Mutations at the interface between a nanobody and a Burkholderiaceae anti-sigma factor

The target is an anti-sigma factor from Burkholderiaceae, and the sequence used may represent a single domain of it. The site combines largely hydrophobic strands with loops that carry proline, methionine and several acidic residues.

Target sequence: MVTPEMFERAHIDDIAEVEAAPGIFIKMLHHTDEGVMVRLIRFAPGAVLPMEDTHDLGLEIVHVLDGTLTDNAGSYPAGSILYGKKGSSHIPASVEGCTIFSINFVD

Starting nanobody sequence: QWQLVESGGGLVQAGGSLRLSCTASGFTVSDRITGWYRQTAGNEREWVAFIYPDGSTLYADSVKGRFTISRDNAKNTVYLQMNSLKPEDTAVYYCAAFKGRILDFSWGQGTPVTVSS

A model of the two together, with the target as the first chain:
């Protein structure tokens, strides 16, 4: 028998948004002491990450939920799934704005 | 472990100046993007300034021309020189260092700055 106490639940509307860089906002959905992170990341129109995003600890999987994410390699509309392999890097941006769901693994 | 220790906050009159310091351990400040954020009461933390490994800098519009970020590599320390301070600059100032993954920072404990009118 499963009770409500056996499942942790959260709603995105209850999680505070933090401006982590100019025009780039995060909601931390989950993180571990080992460094796993699950985040919702919103790029305002015209936002450019002012630093190179590197995948030093492991794979990053990104799902573009809305708008278009860009980097120095291409343009990724909503529905795109990106696999940032360990050791890769890029500079993400968005002209029109976008919202992405991101998981950073630790290998 | 990366550690960042801020100092230099305090009470100052409008028009005055303060210099914040952030001494790092566990990493070399010139290898990382480092910078300053601030948080006013009841508001989200906002970006103030970054300094890049190559020495280039980036500033929030609200502080351009008044604040200067710099570093001393020999002391492994990043500075924020704050001039022409205004009451709206009142905040807790946090030193931050970019760890390499998108928007993943190491943070200091914060140093409070109060600018009285």
């Amino acid at each position: 028998m499963v009770t409500p106490e056996m499942f942790e639940r959260a709603h995105i509307d209850d999680i505070a948004e933090v401006e982590a860089a100019p025009g780039i906002f995060i909601k931390m959905l989950h993180h571990t002491d080992e460094g796993v992170m699950v985040r919702l990341i919103r790029f305002a129109p015209g936002a450019v990450l002012p630093m190179e995003d590197t995948h030093d600890l492991g794979l990053e999987i990104v799902h573009v939920l809305d708008g278009t994410l860009t980097d120095n390699a291409g343009s990724y509309p909503a529905g795109s799934i990106l696999y940032g392999k360990k050791g890769s890097s890029h500079i993400p941006a968005s002209v029109e704005g976008c919202t992405i769901f991101s998981i950073n693994f630790v290998d | 472990q990366w550690q960042l220790v801020e100092s230099g906050g305090g009470l100052v009159q409008a028009g005055g100046s303060l210099r914040l310091s952030c001494t790092a351990s566990g990493f070399t400040v010139s290898d990382r993007i480092t910078g300053w954020y601030r948080q006013t009461a009841g508001n989200e933390r906002e970006w103030v300034a970054f300094i890049y490994p190559d020495g280039s800098t980036l500033y929030a519009d609200s502080v351009k021309g008044r604040f200067t970020i710099s570093r001393d590599n020999a002391k492994n320390t990043v500075y924020l020189q704050m001039n022409s301070l205004k009451p709206e600059d009142t905040a807790v100032y946090y030193c931050a260092a970019f760890k390499g993954r998108i928007l993943d920072f190491s943070w200091g404990q914060g140093t409070p700055v109060t600018v009285s009118s």

Every structure and outcome here comes from prediction, and nothing has been measured. Residues are numbered sequentially along each chain, without an antibody numbering scheme. All mutations are in the binder, and each design is built from and compared with the best one so far, called the reference.

In the starting model, the binder's CDR3 hydrogen-bonds to target Gly35, Arg39, Asp53 and Thr54 and covers nearby nonpolar side chains. CDR1 and CDR2 meet the target loop at Pro50 and Met51, while the framework touches target Ala20 and Pro22.

The first design combines Arg101→His, Ile102→Arg and Leu103→Tyr in CDR3. Arg101 hydrogen-bonds to the backbone of target Gly35, Ile102 rests against target Leu49 and Asp53, and Leu103 lies among target Ala20, Ile24, Ile26 and Leu49. The design underperforms in silico, and no reliable complex is predicted. Charged or polar groups may suit the two aliphatic positions poorly, although the three effects cannot be separated.

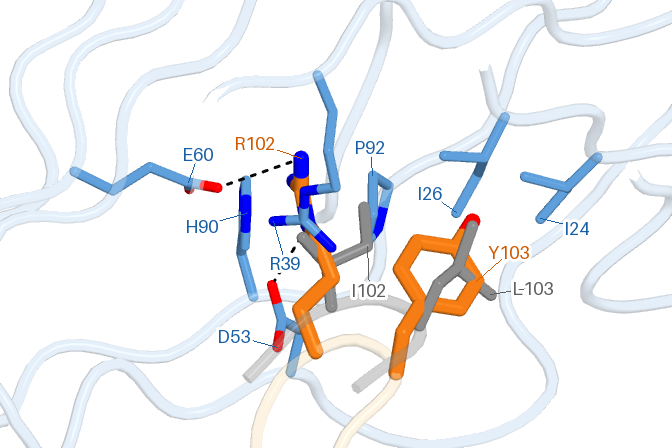
Ile102→Arg and Leu103→Tyr, with old side chains in gray, new ones in orange, and target residues including Ile24, Ile26, Arg39 and Asp53 in blue. These views use one predicted model apiece and draw its polar contacts as dashes; a bond that most other predictions lack is treated as absent in the text.

Tyr52→Val and Leu58→Ile alter two CDR2 residues that touch target Pro50, while Gly100→Asp replaces a CDR3 residue whose backbone hydrogen-bonds to target Thr54. The calculation disfavors the combination and cannot place the binder with confidence. Valine cannot reproduce the tyrosine's hydrogen bond to the Pro50 backbone, and aspartate may crowd an acidic target loop, so either could contribute.

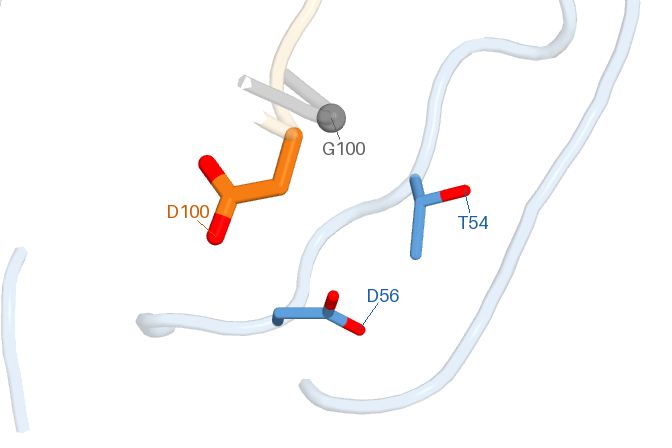
Gly100→Asp with target Thr54 and Asp56.

Another design carries Arg32→Lys in CDR1 with Phe98→Trp and Ile102→Leu in CDR3. Arg32 has no stable target contact, Phe98 touches target Met51, and Ile102 meets target Leu49 and Asp53. The result is about level with the reference, which is kept. Trp98 and Leu102 preserve those contacts and Leu102 adds packing against target Arg39, but losses elsewhere, including binder Leu103's backbone hydrogen bond to that arginine, may offset any gain.

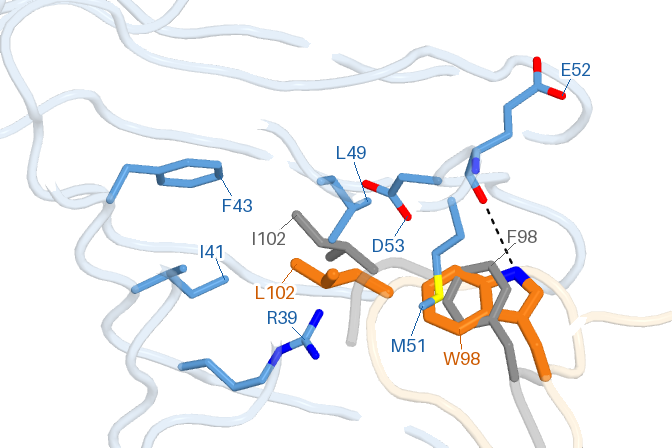
Ile102→Leu and Phe98→Trp with target Arg39, Leu49, Met51 and Asp53.

Arg101→Thr alone replaces a side chain that lies along target Met37 and Leu57 and reaches the backbone of target Gly35. This design is disfavored by the calculation, with no dependable binding geometry. Threonine is probably too short to span that distance, which suggests that arginine's length and hydrogen-bonding tip help position CDR3.

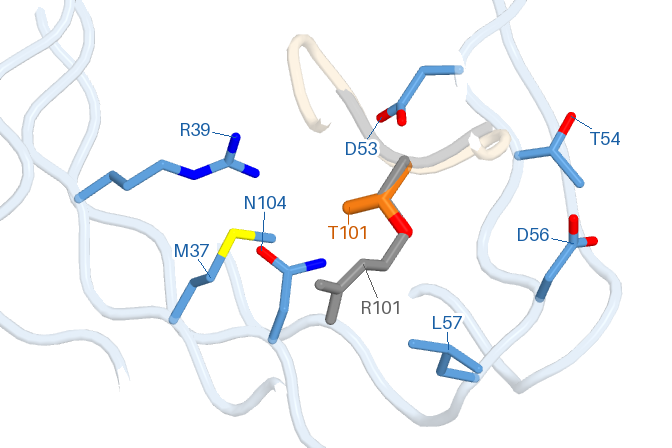
Arg101→Thr with target Met37, Asp56 and Leu57.

In CDR1, Ile33→Val trims one carbon from a residue touching target Met51. The calculation shows little preference, and the reference stands. Valine still reaches the methionine, so the extra carbon appears dispensable here.

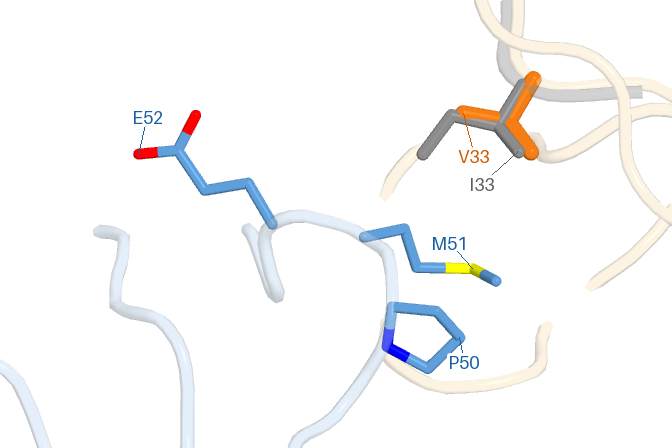
Ile33→Val with target Pro50, Met51 and Glu52.

Ile33→Trp, Arg101→Tyr and Leu103→Trp put aromatic rings at positions facing, respectively, target Met51, target Met37 and Leu57, and the target patch around Ile24 and Ile26. In silico the design underperforms, and the complex cannot be modelled convincingly. The tryptophans may be too bulky, but losing Arg101 could be sufficient.

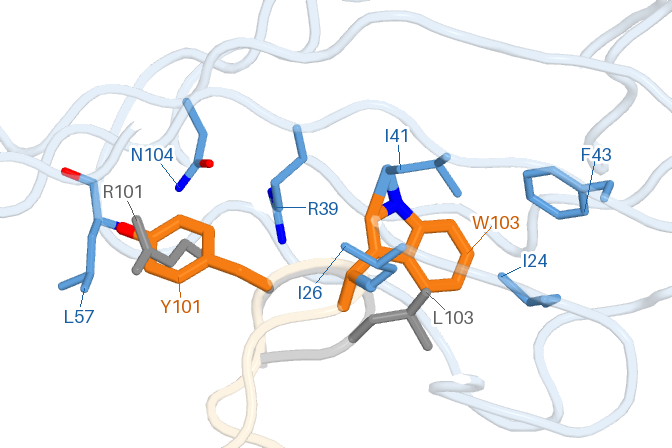
Arg101→Tyr and Leu103→Trp with target Ile24, Ile26, Arg39 and Leu57.

Gly100→Ala, Arg101→Ser and Ile102→Glu change the CDR3 stretch that hydrogen-bonds to target Thr54, Gly35, Arg39 and Asp53. The calculation disfavors this set and gives no trustworthy arrangement of the chains. Plausible causes include serine's short reach and a new negative charge beside target Leu49 and Asp53.

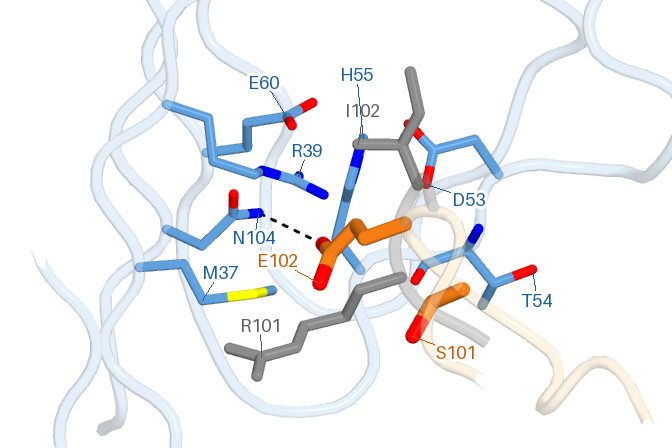
Ile102→Glu and Arg101→Ser with target Met37, Arg39, Asp53 and Glu60.

Ile33→Leu, Leu58→Arg and Ile102→Met make one change in each CDR. The original residues touch target Met51, target Pro50, and target Leu49 and Asp53, respectively. This design outperforms the starting nanobody in silico and becomes the reference, carrying all three mutations forward. Leu33 spans target Pro50 and Met51, Arg58 lies against target Pro22, and Met102 adds target Ile41 while keeping the backbone hydrogen bonds. Broader packing may outweigh the loss of binder Tyr52's hydrogen bond and of the contacts from binder Phe50 and Phe105 to target Met51, but no single mutation can be credited.

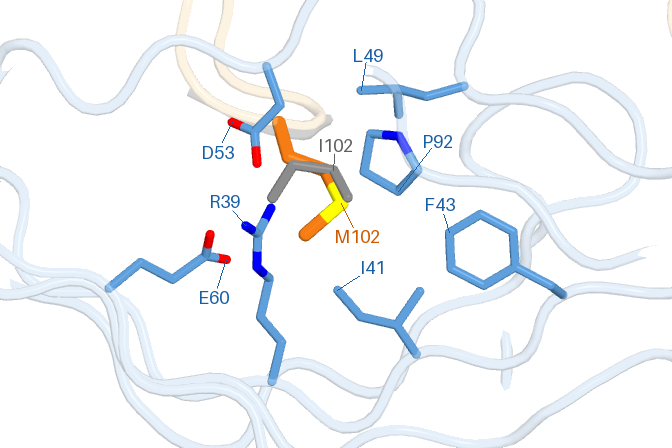
Ile102→Met with target Arg39, Ile41, Leu49 and Asp53.

Leu33→Ile, Met102→Leu and Phe105→Leu are then combined. Leu33 touches target Pro50 and Met51, Met102 touches target Ile41, Leu49 and Asp53, and Phe105 in CDR3 has no consistent partner. The design underperforms the new reference in silico. Contacts at the mutated positions are unchanged and do not explain this, although binder Trp47 loses target Ala20 and binder Phe98 loses target Glu52.

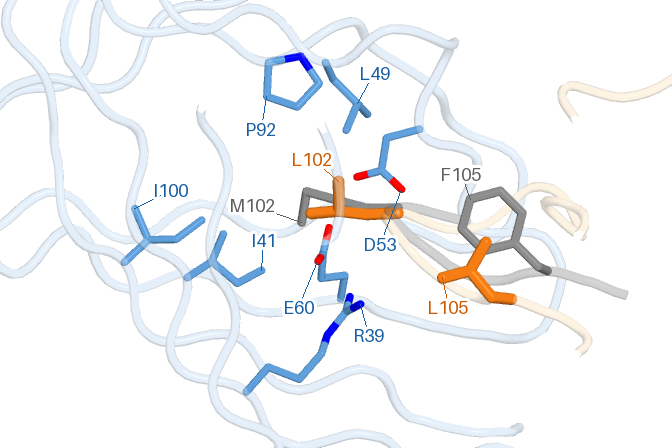
Met102→Leu and Phe105→Leu with target Arg39, Ile41, Leu49 and Asp53.

Arg58→Phe exchanges the CDR2 side chain lying against target Pro22 for an aromatic ring. It is disfavored by the calculation, and the binder's placement becomes uncertain. Rings often stack well on proline, but this position, which accommodates leucine and arginine, may need a more flexible side chain.

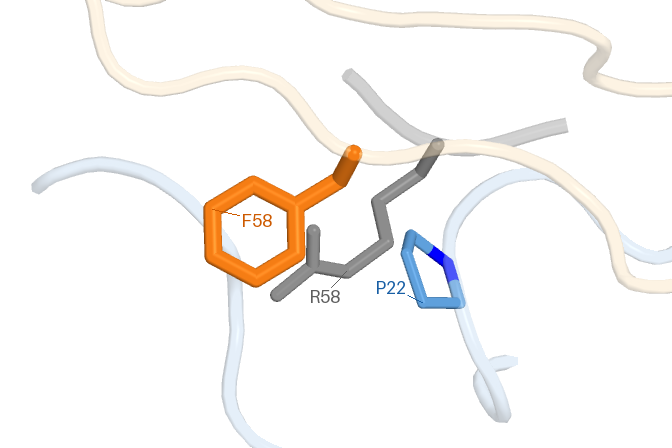
Arg58→Phe with target Pro22.

Phe105→Leu is next made alone, again replacing a ring with no persistent target contact. The design outperforms the reference in silico by a large margin and takes its place. Leu105 now meets target Ala20. The framework contacts also shift: binder Glu44 leaves target Val18 and hydrogen-bonds to the backbone of target Glu17, despite their like charges, while binder Trp47 gives up a backbone pairing with target Glu19 and its contact with Ala20. The smaller side chain may let the binder settle better against this strand. Its earlier pairing with Leu33→Ile and Met102→Leu apparently masks the benefit.

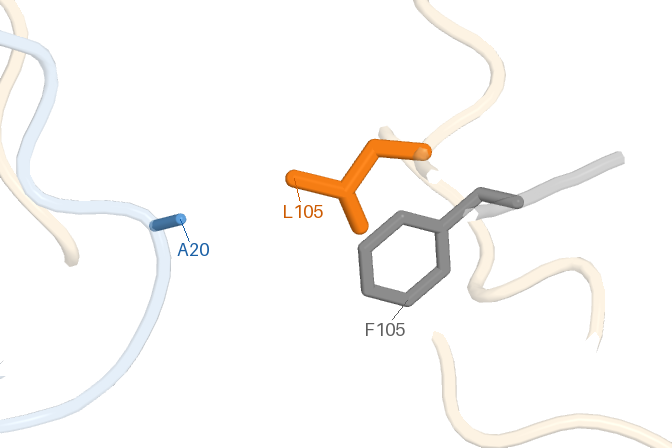
Phe105→Leu with target Ala20.

Tyr52→Phe and Pro53→Val in CDR2, together with Leu105→Ile, alter residues touching target Pro50, Met51 and Ala20, respectively. The calculation strongly disfavors them. Phe52 stays against the proline, but Val53 and Ile105 make no lasting contact, and framework hydrogen bonds to target Glu17 and Glu19 disappear. The two β-branched replacements may fit poorly, though neither is tested alone.

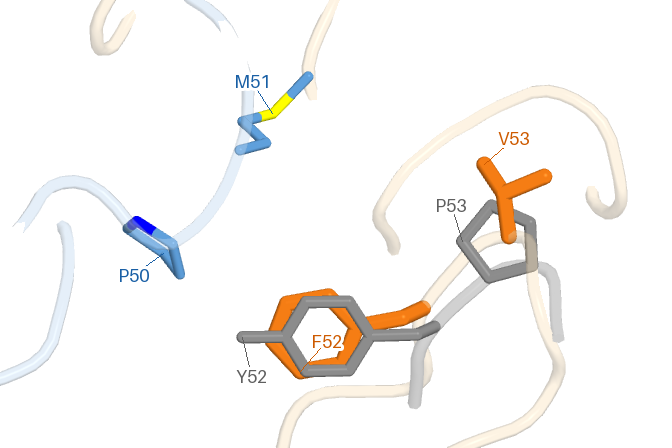
Tyr52→Phe and Pro53→Val with target Pro50 and Met51.

Asp104→Glu lengthens a CDR3 side chain that rests on target Met37, keeping its charge. This design underperforms by a wide margin in silico. Glu104 still touches the methionine, which binder Arg101 now also meets, but binder Trp47 loses its hydrogen bond to target Glu19 and binder Arg58 leaves target Pro22. The extra methylene may shift the whole binder, since the local contacts do not explain so large an effect.

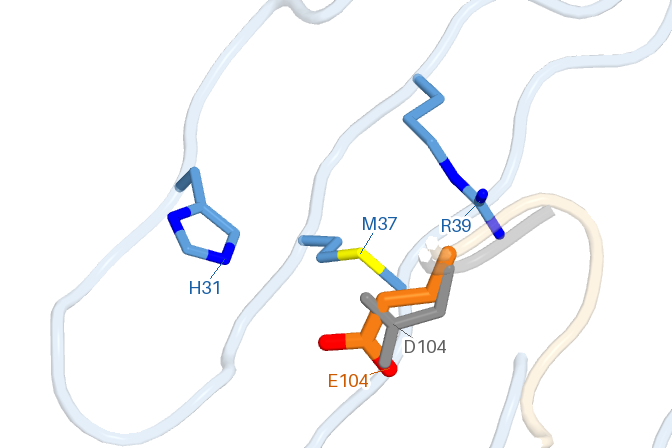
Asp104→Glu with target His31, Met37 and Arg39.

Tyr52→Arg replaces the ring lying on target Pro50 with a flexible, charged chain. The calculation disfavors it. Arg52 hydrogen-bonds to the proline's backbone, but neither it nor binder Phe98 packs against that residue. A polar bond seems a poor substitute for nonpolar contact here.

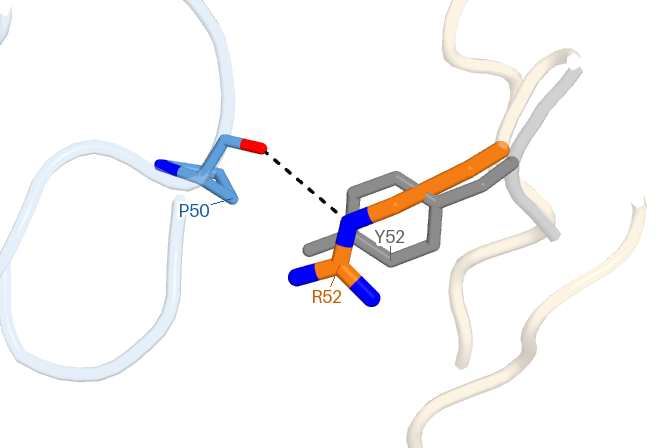
Tyr52→Arg with target Pro50.

Leu33→Ile and Thr34→Ile in CDR1 are combined with Met102→Leu. Leu33 covers target Pro50 and Met51, Thr34 has no regular target partner, and Met102 in this reference touches target Leu49, Asp53 and Pro92. The combination underperforms in silico. Ile33 keeps both contacts and Ile34 gains none, while Leu102 touches target Ile41 in place of Pro92 and binder Pro53 loses target Met51. Methionine's longer reach may matter, but its role is not isolated.

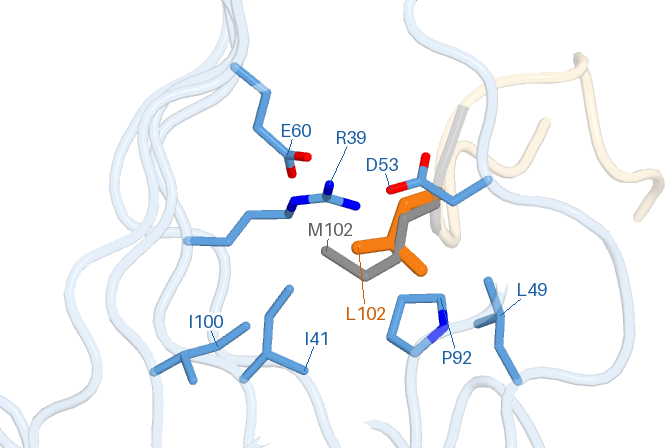
Met102→Leu with target Ile41, Leu49, Asp53 and Pro92.

Met102→Leu also appears with Asp31→Glu and Phe98→Trp. Met102 has the contacts just described, Asp31 in CDR1 does not steadily engage the target, and Phe98 touches target Pro50. The design is disfavored by the calculation. Glu31 remains unengaged, Trp98 spreads over target Ala21, Leu49, Pro50 and Met51, and Leu102 again trades target Pro92 for Ile41. Wider contact thus does not ensure better predicted binding, and the recurring Leu102 is a plausible cause.

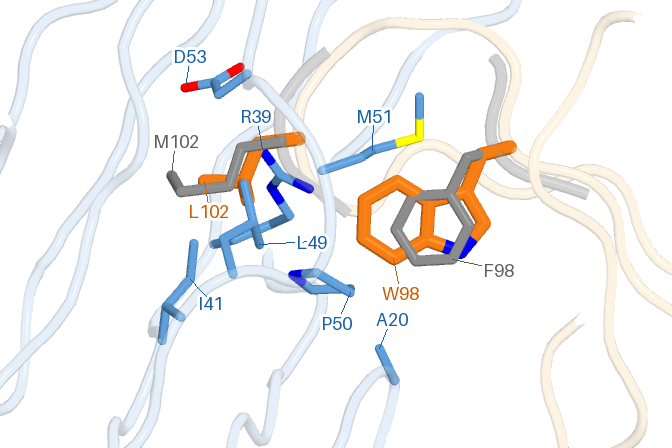
Met102→Leu and Phe98→Trp with target Ile41, Leu49, Pro50 and Met51.

Tyr52→Ile, Arg58→Leu and Arg101→Tyr replace residues that lie against target Pro50, Pro22 and Leu57, respectively. In silico this design underperforms severely, leaving no credible model of the complex. Removal of Arg101, with its hydrogen bond to target Gly35, and of the Tyr52 ring probably contributes, as single mutations at both positions suggest.

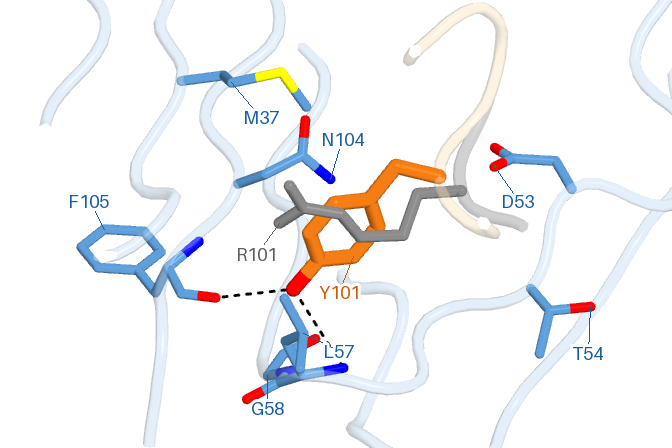
Arg101→Tyr with target Met37, Asp53, Thr54 and Leu57.

Leu33→Val, Arg101→Tyr and Leu105→Met change the residues that meet target Pro50 and Met51, target Gly35 and Leu57, and target Ala20. The calculation disfavors the design heavily and finds no reliable binding orientation. The result fits a need for arginine at position 101, although the other two mutations may add to the cost.

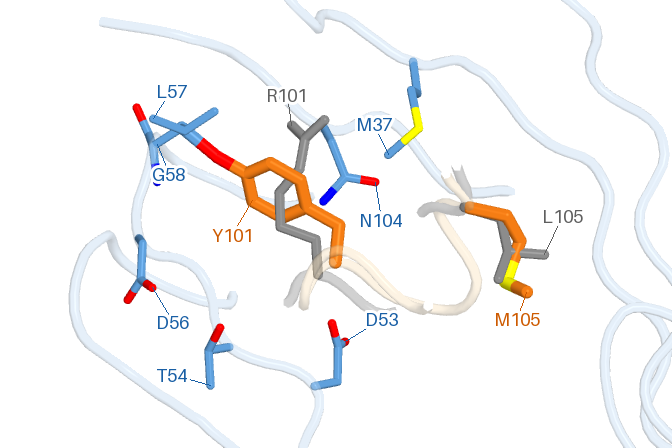
Arg101→Tyr and Leu105→Met with target Met37, Asp56 and Leu57.

Tyr52→Gln substitutes a neutral amide for the ring on target Pro50. It underperforms the reference in silico. Like arginine, glutamine hydrogen-bonds to the proline's backbone without packing against it. Binder Phe98 and Pro53 also lose their contacts with that loop, and binder Trp47 loses its hydrogen bond to target Glu19, suggesting that the ring helps seat the surrounding surface.

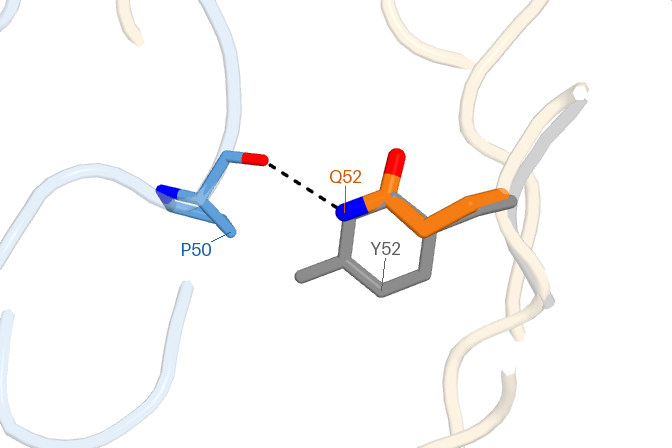
Tyr52→Gln with target Pro50.

The best design overall carries Ile33→Leu, Leu58→Arg, Ile102→Met and Phe105→Leu. It far outperforms the starting nanobody in silico, and its interface is predicted with confidence.

Final sequence: QWQLVESGGGLVQAGGSLRLSCTASGFTVSDRLTGWYRQTAGNEREWVAFIYPDGSTRYADSVKGRFTISRDNAKNTVYLQMNSLKPEDTAVYYCAAFKGRMLDLSWGQGTPVTVSS

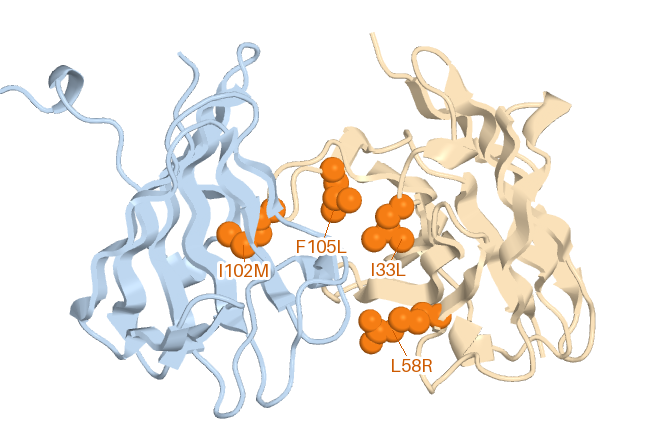
The whole final complex, with the target in pale blue, the binder in pale orange and the side chains that differ from the start as orange spheres.

The predictions favor a binder whose CDR3 backbone hydrogen-bonds to target Arg39, Asp53 and Thr54, with Gly100 beside the threonine and Leu103 on the hydrophobic strands. Those two binder residues are changed only in combinations, so their individual importance is uncertain. Single mutations support arginine at binder position 101, reaching target Gly35, the shorter aspartate at 104 beside target Met37, and leucine over phenylalanine at 105 against target Ala20. Flexible methionine at 102 and leucine at 33 are favored on evidence from combined mutations.

Outside CDR3, the predictions favor packing against the target's prolines, with a tyrosine ring at binder position 52 on Pro50 and arginine at 58 on Pro22, along with framework contacts from target Ala16 to Ala20. They argue against replacing Arg101, trading the ring at 52 for a polar bond, placing phenylalanine at 58, lengthening the acid at 104, or combining bulky or charged substitutions in the center of CDR3.